User: The target is the CID domain-containing protein from Bilateria, and the binder is a 63-residue minibinder. Nothing discussed here was made or tested in a laboratory; the structures and the binding effects are all computed predictions.
Target sequence: MDAVNAFNMELFSMIDMKPPISRAKMMSVTKAAIKAIKLYKHVVQIVEKFIKKCKPELKVPGLYVIDSIVRQSRHQFGVDKDVFGPRFLKNFTETFQNLYHCQGEDKTKIVRVLNLWQKNGVFDTNILQSLVDMANGNISPNIA
Starting binder, the first baseline: SEEKKEALENFPRFKKFIIEALIWIIELYKKGEISEKEFIRSLRRYLKFFSKRRKELIEFLKQ

Computed backbone of the complex, before any changes:
Amino acid sequence: MDAVNAFNMELFSMIDMKPPISRAKMMSVTKAAIKAIKLYKHVVQIVEKFIKKCKPELKVPGLYVIDSIVRQSRHQFGVDKDVFGPRFLKNFTETFQNLYHCQGEDKTKIVRVLNLWQKNGVFDTNILQSLVDMANGNISPNIA
Amino acid sequence: SEEKKEALENFPRFKKFIIEALIWIIELYKKGEISEKEFIRSLRRYLKFFSKRRKELIEFLKQ
């Protein structure tokens, strides 16, 4: 519990920050998530809740938290041992619906991450394409 | 100031975070997923975090 409570508070500390989020802060959040791996289901739920509730300007930083955790987990434990990627995937439709409430130009940044995940084989291509297609269905004329 | 307005707008969000975290810890304890020691330590941690942030806000608003 101590590790997941520390992660919860560390992630929440971003809620009032102005982008761009510092590299040091992203590393701190990522390290706290990895330290809480025994309770990874709670870690993932905490990130999903942050993305749902944060201001539009923090949606892309929230996506970068997912990317940072998954990349560190795959690097540290190996692709086949990563528990975070598969767990995030379970609710990706809802999570990306929330991410698309970002500021207008930030949608390009979201699609760029999806394209990098496709290129690097992080997630199944069909799932990633459906998230790109959902972006097209959720286009707002002017969010900024 | 604009900074004071933003701080006042952000504090309700922080309160809701603390309330939701406390409810979550209580639910884990009721389900038997955490020990009494872990439960009490977790509650104290969130309440300490709340008290610290509330005190910081009050001091900031006095400036």
């Amino acid at each position: 519990m101590d590790a997941v409570n520390a992660f919860n508070m560390e992630l929440f500390s971003m809620i009032d920050m102005k982008p761009p989020i510092s590299r040091a802060k992203m590393m701190s959040v990522t390290k706290a998530a990895i330290k809480a791996i025994k309770l990874y289901k709670h870690v993932v739920q905490i990130v999903e809740k942050f993305i749902k509730k944060c201001k539009p300007e923090l949606k892309v930083p929230g996506l970068y938290v997912i990317d940072s955790i998954v990349r560190q987990s795959r690097h540290q434990f190996g692709v086949d041992k990563d528990v975070f990627g598969p767990r995030f995937l379970k609710n990706f439709t809802e999570t990306f619906q929330n991410l698309y409430h970002c500021q207008g130009e930030d949608k390009t940044k979201i699609v760029r991450v999806l394209n990098l995940w496709q290129k690097n084989g992080v997630f199944d291509t069909n799932i990633l394409q459906s998230l790109v297609d959902m972006a097209n269905g959720n286009i707002s004329p002017n969010i900024a | 100031s604009e900074e004071k307005k933003e701080a006042l707008e952000n504090f309700p969000r922080f309160k809701k975070f603390i309330i939701e975290a406390l409810i979550w810890i209580i639910e884990l304890y009721k389900k038997g997923e955490i020990s009494e020691k872990e439960f009490i330590r977790s509650l104290r941690r969130y309440l300490k975090f709340f008290s610290k942030r509330r005190k910081e806000l009050i001091e900031f608003l006095k400036q």
The first candidate carries Phe14→Val, Glu38→Trp and Tyr46→Leu. What did the old residues touch, and how does it fare?

Model: On the binder's helix 1, Phe14 packs against the target's Phe12. On helix 2, Glu38 lies against the target's Met1, while Tyr46 hydrogen-bonds to its Asn5 and Asn8 and packs on Asn5 and Met9. The candidate is predicted to destabilize the complex strongly, so the baseline stays. The model settles on no reliable docked arrangement, so there are no new contacts to compare. One plausible factor is that leucine's side chain cannot form the hydrogen bonds tyrosine made, but the three mutations can't be separated.

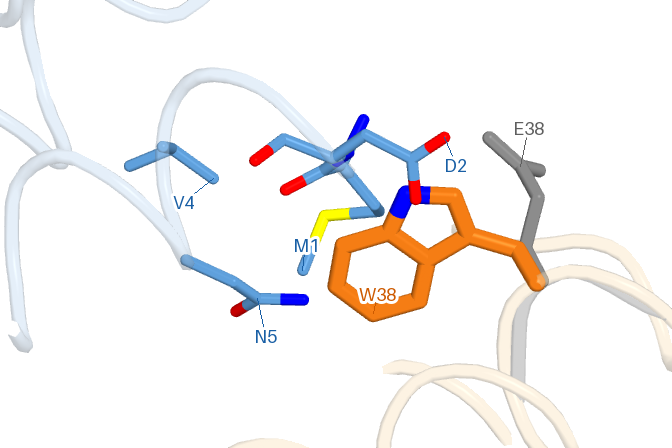
Close-up of Glu38→Trp, with the variant laid onto the earlier design's pose, near target residues Met1, Asp2, Val4 and Asn5; the old side chain is gray, the new one orange and the target's residues blue. Throughout, dashed lines are the polar contacts of just the one model drawn; the text counts only contacts that most of the models share.

User: Next, three helix 1 mutations on the same baseline: Asn10→Tyr, Phe14→Pro and Phe17→Leu.

Model: Asn10 packs on the target's Asp16 and hydrogen-bonds to its Lys55. Phe14 and Phe17 both pack on the target's Phe12, and Phe17 also reaches its Asn8. The modelled interface deteriorates badly, again without a trustworthy pose, and the baseline is kept. Proline tends to break helices, so Pro14 probably disturbs the segment that carries all three positions.

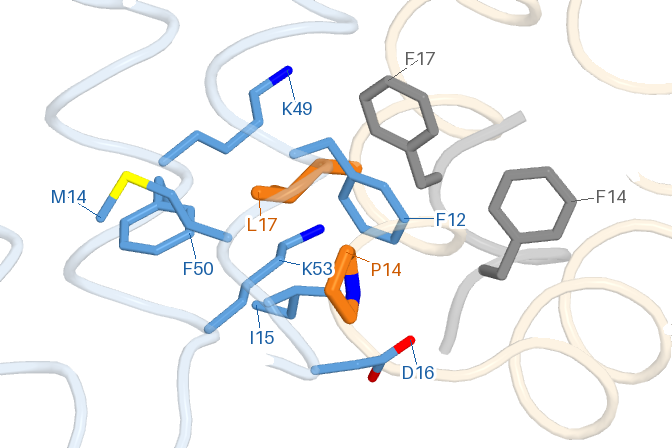
Close-up of Phe17→Leu and Phe14→Pro, with the variant laid onto the earlier design's pose, near target residues Phe12, Ile15, Lys49, Phe50 and Lys53.

User: What about Leu28→Val, Glu38→Thr and Tyr46→Gln?

Model: Leu28, on helix 1, and Glu38, on helix 2, both contact the target's Met1. Tyr46 has the contacts with Asn5, Asn8 and Met9 described earlier. This candidate too is predicted to be far less stable than the baseline, which remains in place, and its docking is too uncertain to read contacts from. Gln46 could still hydrogen-bond but has no aromatic ring, which may matter if tyrosine's packing counts as much as its polarity.

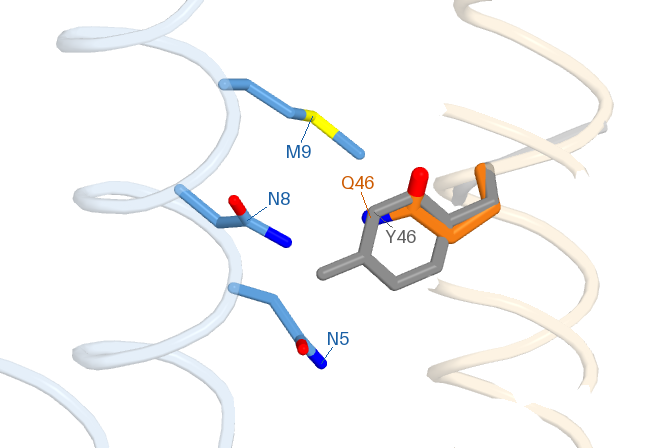
Close-up of Tyr46→Gln, with the variant laid onto the earlier design's pose, near target residues Asn5, Asn8 and Met9.

User: Now Glu6→Trp with Phe17→Ser, both on helix 1.

Model: Glu6 forms a salt bridge with the target's Lys18, and Phe17 packs on Asn8 and Phe12. The outcome is essentially level, so the baseline isn't replaced. Trp6 spreads over the target's Asp16, Met17, Lys18, Pro19 and Glu57, and its side chain hydrogen-bonds to the backbone of Ile15 and Met17. Ser17 keeps only Phe12. The large tryptophan surface may be making up for the lost charge pair and the smaller residue at 17.

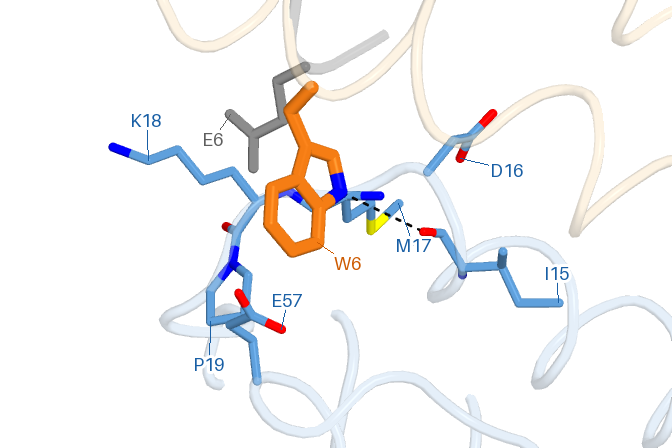
Close-up of Glu6→Trp, with the old binder laid onto the new pose, near target residues Ile15, Asp16, Met17, Lys18, Pro19 and Glu57.

User: Then Glu9→Tyr, Arg13→Tyr and Arg45→Gln?

Model: Glu9 has no steady contact with the target. Arg13 packs on Ile15 and Lys55, although its positive charge sits close to that of Lys55. Arg45, on helix 2, hydrogen-bonds to the backbone of the target's Asp2 and packs on Ala6 and Met9. Together the mutations are predicted to stabilize the complex, and all three carry forward into a new baseline. Tyr13 still packs on Lys55, now without the like charge, which is a likely benefit. Gln45 hydrogen-bonds to Asp2 and Asn5, and Phe17 gains Ile15, Phe50 and Lys53 while losing Asn8. Tyr9 still finds no steady partner.

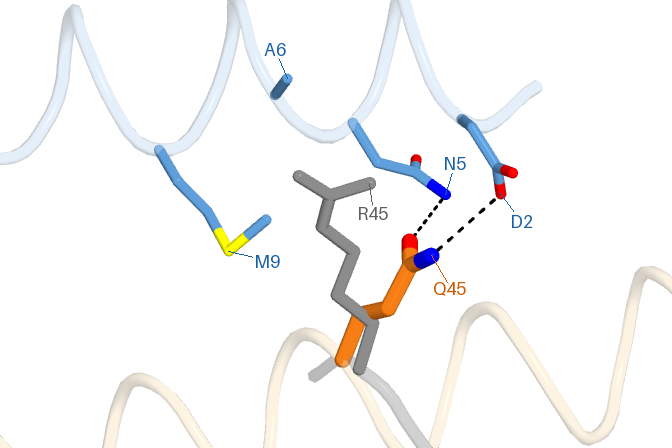
Close-up of Arg45→Gln near target residues Asp2, Asn5, Ala6 and Met9.

User: On that new baseline, try Pro12→Arg, Glu20→Gly and Arg44→Glu.

Model: Only Glu20 has a steady contact here: it packs on the target's Lys53 and forms a salt bridge with it. The candidate is predicted to destabilize the complex, so the baseline holds. Gly20 touches nothing, and neither do Arg12 and Glu44. Nearby, Ile18 and Ala21 lose the target's Phe12. Losing the negative charge opposite Lys53 is a reasonable partial explanation.

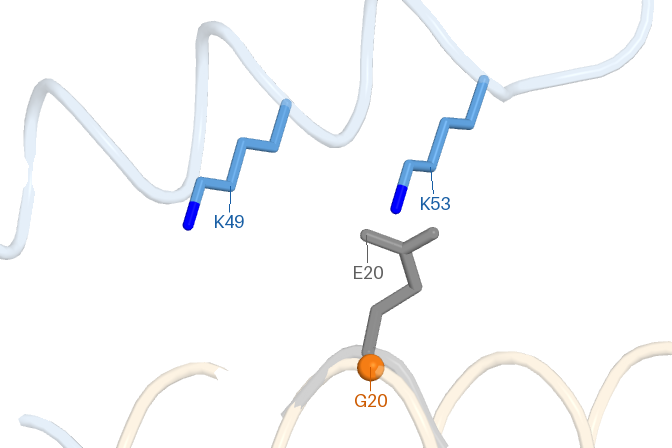
Close-up of Glu20→Gly near target residues Lys49 and Lys53.

User: And Phe17→Met with Ile23→Leu?

Model: In this baseline Phe17 packs on the target's Phe12, Ile15, Phe50, Lys53 and Cys54, while Ile23 has no steady contact. The modelled interface improves, and both mutations are carried forward. Met17 keeps the same five partners, so its own contacts don't explain the gain. The differences lie nearby: Tyr9 now hydrogen-bonds to Glu57, Asn10 packs on Ile15 and Tyr13 reaches Cys54. Methionine's flexible side chain may suit this greasy patch, though Leu23 could also contribute.

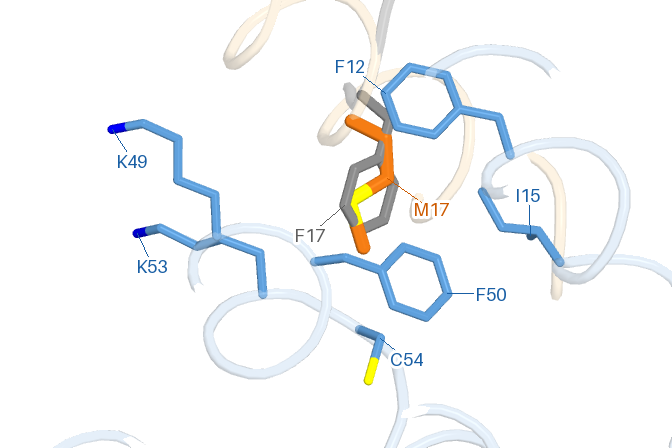
Close-up of Phe17→Met near target residues Phe12, Ile15, Lys49, Phe50, Lys53 and Cys54.

User: From there, Ile18→Val, Glu20→Asp and Leu57→Asp.

Model: Ile18 packs on the target's Phe12, Glu20 packs on Lys53, and Leu57, near the end of helix 2, touches nothing steadily. The candidate is predicted to destabilize the complex, and the baseline stays. Yet Val18 keeps Phe12, Asp20 forms salt bridges with Lys49 and Lys53, and Trp24 gains Gln45 of the target. The contacts don't account for the loss.

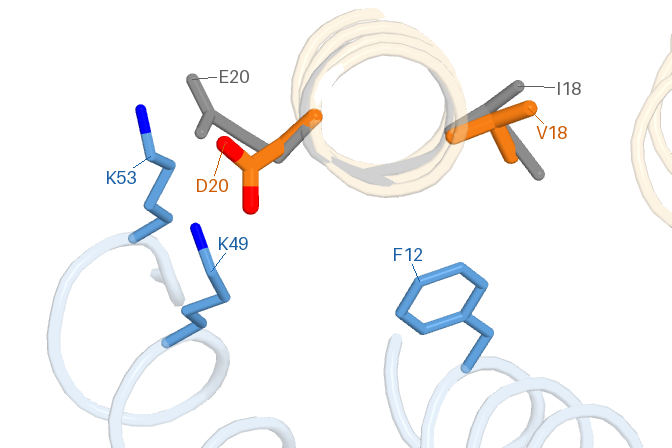
Close-up of Glu20→Asp and Ile18→Val near target residues Phe12, Lys49 and Lys53.

User: Glu20→Asp again, this time with Ser51→Lys and Glu56→Arg?

Model: Glu20 still packs on the target's Lys53, and neither Ser51 nor Glu56, both on helix 2, has a steady contact. There is no meaningful change, so the baseline is retained. Asp20 keeps Lys53 and adds a salt bridge with Lys49, while Lys51 and Arg56 remain uninvolved. Aspartate preserves the negative charge, which may be why the swap is tolerated in this company.

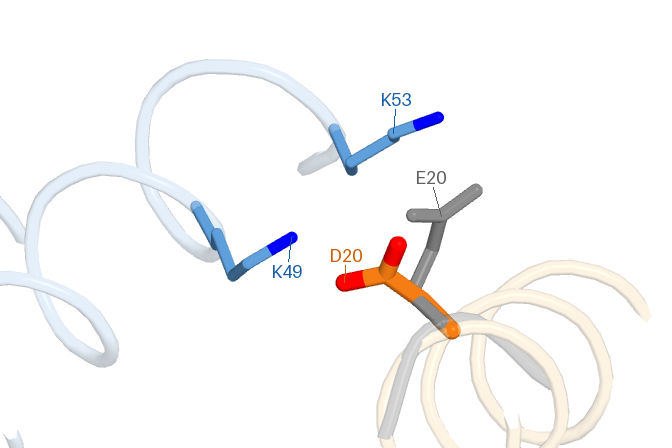
Close-up of Glu20→Asp, in the candidate with Ser51→Lys and Glu56→Arg, near target residues Lys49 and Lys53.

User: What if Glu20→Asp is paired with Leu57→Asp alone?

Model: The starting contacts are the same: Glu20 on the target's Lys53, and nothing steady for Leu57. This pair is predicted to destabilize the complex strongly, and the baseline is unchanged. Asp20 again pairs with Lys49 and Lys53, and Asp57 touches nothing. Since Asp20 was tolerated in the previous candidate, suspicion falls on Asp57, perhaps through the binder's own stability, but no contact shows this.

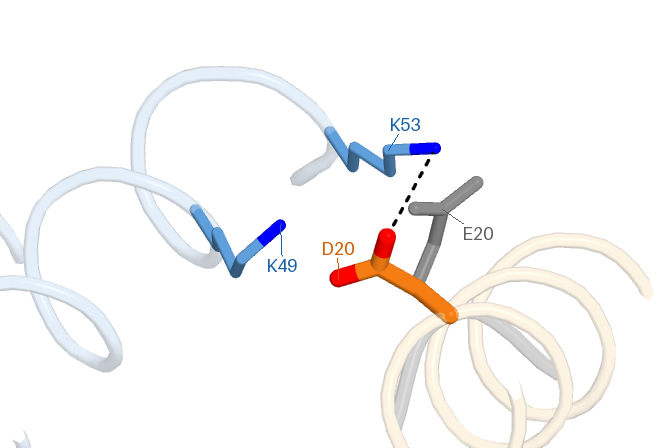
Close-up of Glu20→Asp, in the candidate with Leu57→Asp, near target residues Lys49 and Lys53.

User: Next, Tyr9→Trp and Glu38→Ile.

Model: Tyr9 hydrogen-bonds to the target's Glu57 and packs on it, while Glu38 packs on Met1. The modelled interface deteriorates sharply, with no dependable pose, so the baseline remains. Why is unclear: tryptophan is larger than tyrosine, and isoleucine gives up glutamate's charge, but neither effect can be isolated.

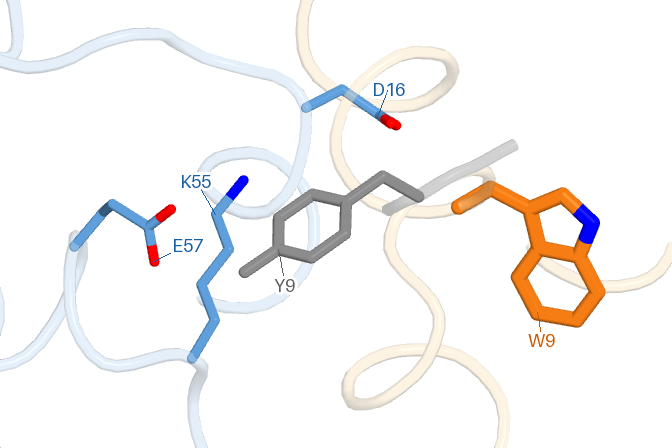
Close-up of Tyr9→Trp, with the variant laid onto the earlier design's pose, near target residues Asp16, Lys55 and Glu57.

User: How about Glu6→Asp with Ser42→Tyr?

Model: Glu6 packs on the target's Lys18 and forms a salt bridge with it; Ser42, on helix 2, hydrogen-bonds to Asn5. The pair is predicted to destabilize the complex strongly, leaving the baseline as it was. Asp6 keeps the salt bridge, and Tyr42 gains contacts with Asp2 and Asn5. But the whole binder shifts: Asn10 loses Ile15, and Trp24 loses Met1 and His42. Tyrosine is much bulkier than serine, so it may be forcing that shift.

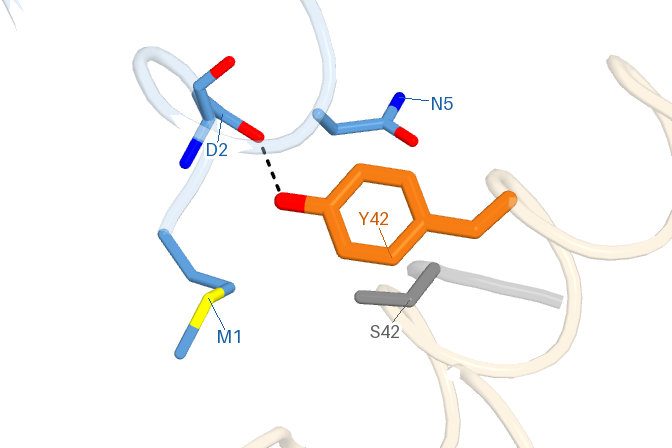
Close-up of Ser42→Tyr near target residues Met1, Asp2 and Asn5.

User: Tyr9→Ile, Gln45→Ile and Arg53→Gln?

Model: Tyr9 contacts the target's Glu57, Gln45 hydrogen-bonds to Asp2 and Asn5, and Arg53, on helix 2, forms a salt bridge with Asp16. The modelled interface deteriorates greatly, and the baseline stands. Ile9 and Gln53 have no steady contacts, Ile45 packs only on Met9, and Lys16 loses Lys53. Isoleucine's side chain cannot hydrogen-bond and glutamine carries no charge, so polar partners on the target are probably left unsatisfied.

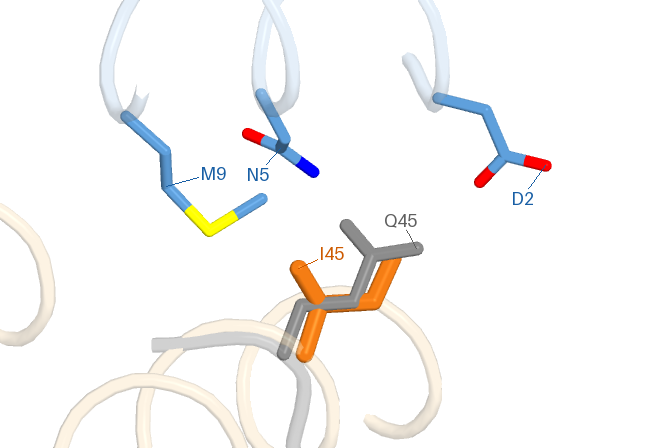
Close-up of Gln45→Ile near target residues Asp2, Asn5 and Met9.

User: Glu6→Gln and Ala21→Leu, both on helix 1.

Model: Glu6 has its salt bridge with the target's Lys18, and Ala21 packs on Phe12. The candidate is predicted to destabilize the complex, so it is not adopted. Leu21 gains Asn8 alongside Phe12, but Gln6 makes only a marginal contact with Lys55. Tyr9, Asn10 and Tyr13 also lose contacts with Glu57, Ile15 and Cys54. Neutral glutamine cannot replace the charge pair, which may be part of the cost.

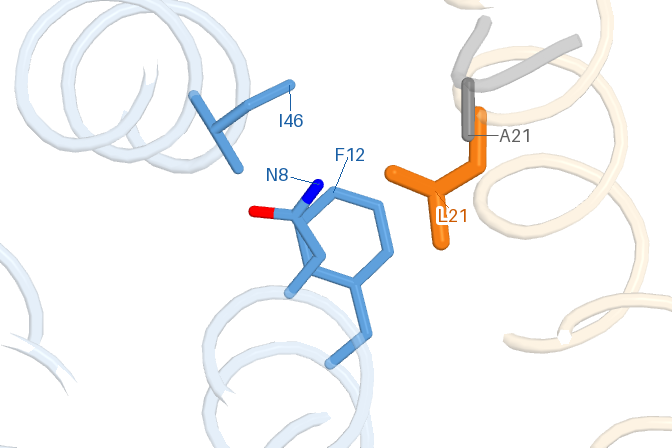
Close-up of Ala21→Leu near target residues Asn8, Phe12 and Ile46.

User: Leu28→Asp with Phe49→Trp?

Model: Leu28 now packs on the target's His42, and Phe49, on helix 2, packs on Met9 and Phe12. The result is predicted to be far less stable, with no credible docking, and the baseline is kept. Putting a charged aspartate where leucine made a nonpolar contact is a likely problem; the effect of Trp49 can't be separated from it.

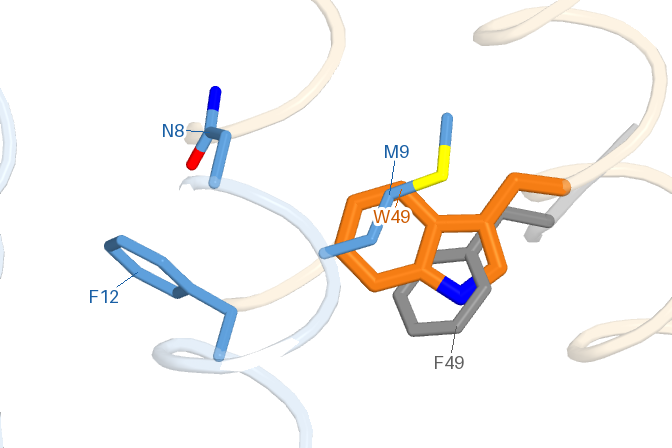
Close-up of Phe49→Trp near target residues Asn8, Met9 and Phe12.

User: Now two cuts to alanine: Met17→Ala and Ile34→Ala.

Model: Met17 packs on the target's Phe12, Ile15, Phe50, Lys53 and Cys54, while Ile34, in the loop between the helices, packs on Met1. The modelled interface deteriorates, and the baseline stays. Ala17 keeps only Phe12, Ala34 has little left of Met1, and Asn10 loses Ile15. Alanine is probably too small to fill either space.

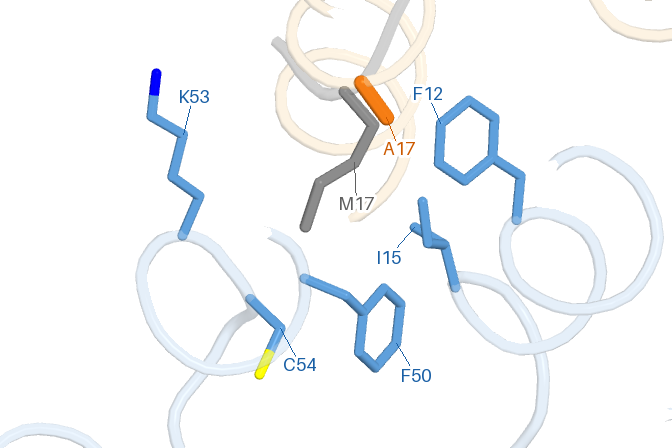
Close-up of Met17→Ala near target residues Phe12, Ile15, Phe50, Lys53 and Cys54.

User: Lys16→Pro, Glu20→Asp and Phe39→Met?

Model: Lys16 and Glu20 both pack on the target's Lys53, and Phe39, on helix 2, has no steady contact. The candidate is predicted to destabilize the complex strongly, so nothing changes in the baseline. Asp20 pairs with Lys49 and still packs on Lys53, but Pro16 touches nothing, Asn10 loses Ile15 and Arg41 loses its packing on Asp2. A proline within helix 1 is the likeliest culprit, though not an isolated one.

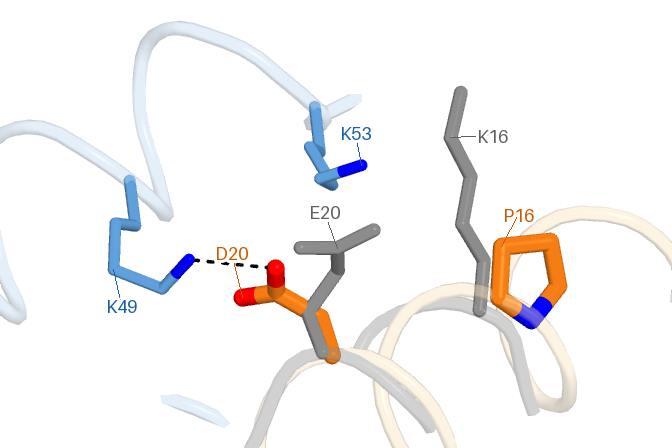
Close-up of Glu20→Asp and Lys16→Pro near target residues Lys49 and Lys53.

User: And Ala21→Tyr, Leu28→Phe and Glu38→Met?

Model: Ala21 packs on the target's Phe12, Leu28 on His42 and Glu38 on Met1. Together the mutations are predicted to destabilize the complex strongly, and the baseline is retained. Phe28 keeps His42 and adds Met1, but Tyr21 trades Phe12 for Asn5 and Asn8, and Met38 only grazes Asp2. Asn10, Met17 and Arg41 lose contacts too. Tyrosine is probably too bulky for alanine's place.

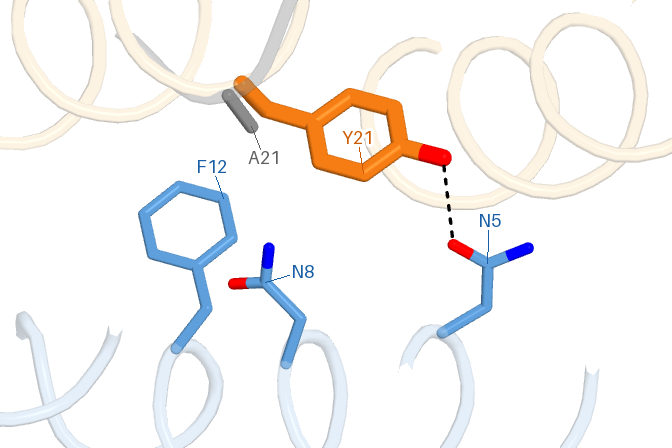
Close-up of Ala21→Tyr near target residues Asn5, Asn8 and Phe12.

User: Which design ends up best, and what does this target want from a binder?

Model: The best is the baseline carrying Glu9→Tyr, Arg13→Tyr, Arg45→Gln, Phe17→Met and Ile23→Leu, which is predicted to bind better than the starting design.
Best design: SEEKKEALYNFPYFKKMIIEALLWIIELYKKGEISEKEFIRSLRQYLKFFSKRRKELIEFLKQ

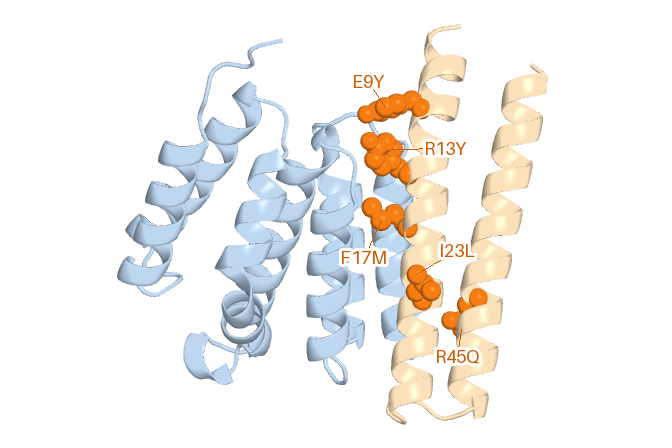
The whole final complex, with the target in pale blue, the binder in pale orange and the side chains that differ from the start as orange spheres.

The predictions favor a nonpolar stripe along helix 1. Phe14, Met17, Ile18 and Ala21 meet the target's Phe12, with Trp24 and Leu28 continuing toward His42. Position 17 wants a sizeable nonpolar side chain: methionine and phenylalanine both serve, while alanine loses most of the contacts. Serine there came out level, but only alongside Trp6. Position 21 seems to want something small, since leucine and tyrosine both appear in losing candidates.

Around that stripe, charge and polarity matter. Glu6 and Glu20 suit the target's lysines, and Asp20 is tolerated in one combination but never improves the result. Arg41 and Arg53 face Asp2 and Asp16. Tyr9 and Tyr13 suit the edge near Glu57, Cys54 and Lys55, where a positive charge at 13 is best avoided. On helix 2, Gln45 and Tyr46 answer Asp2, Asn5 and Asn8 with hydrogen bonds, and every replacement tried for Tyr46 sits in a failing candidate.

The predictions also favor avoiding proline within helix 1, bulk at position 42, and changes at Glu38, where four different replacements all accompany large losses. Leu57→Asp is suspect too, despite touching nothing. Most of these mutations were tried in company, so each lesson is a lead rather than a proof.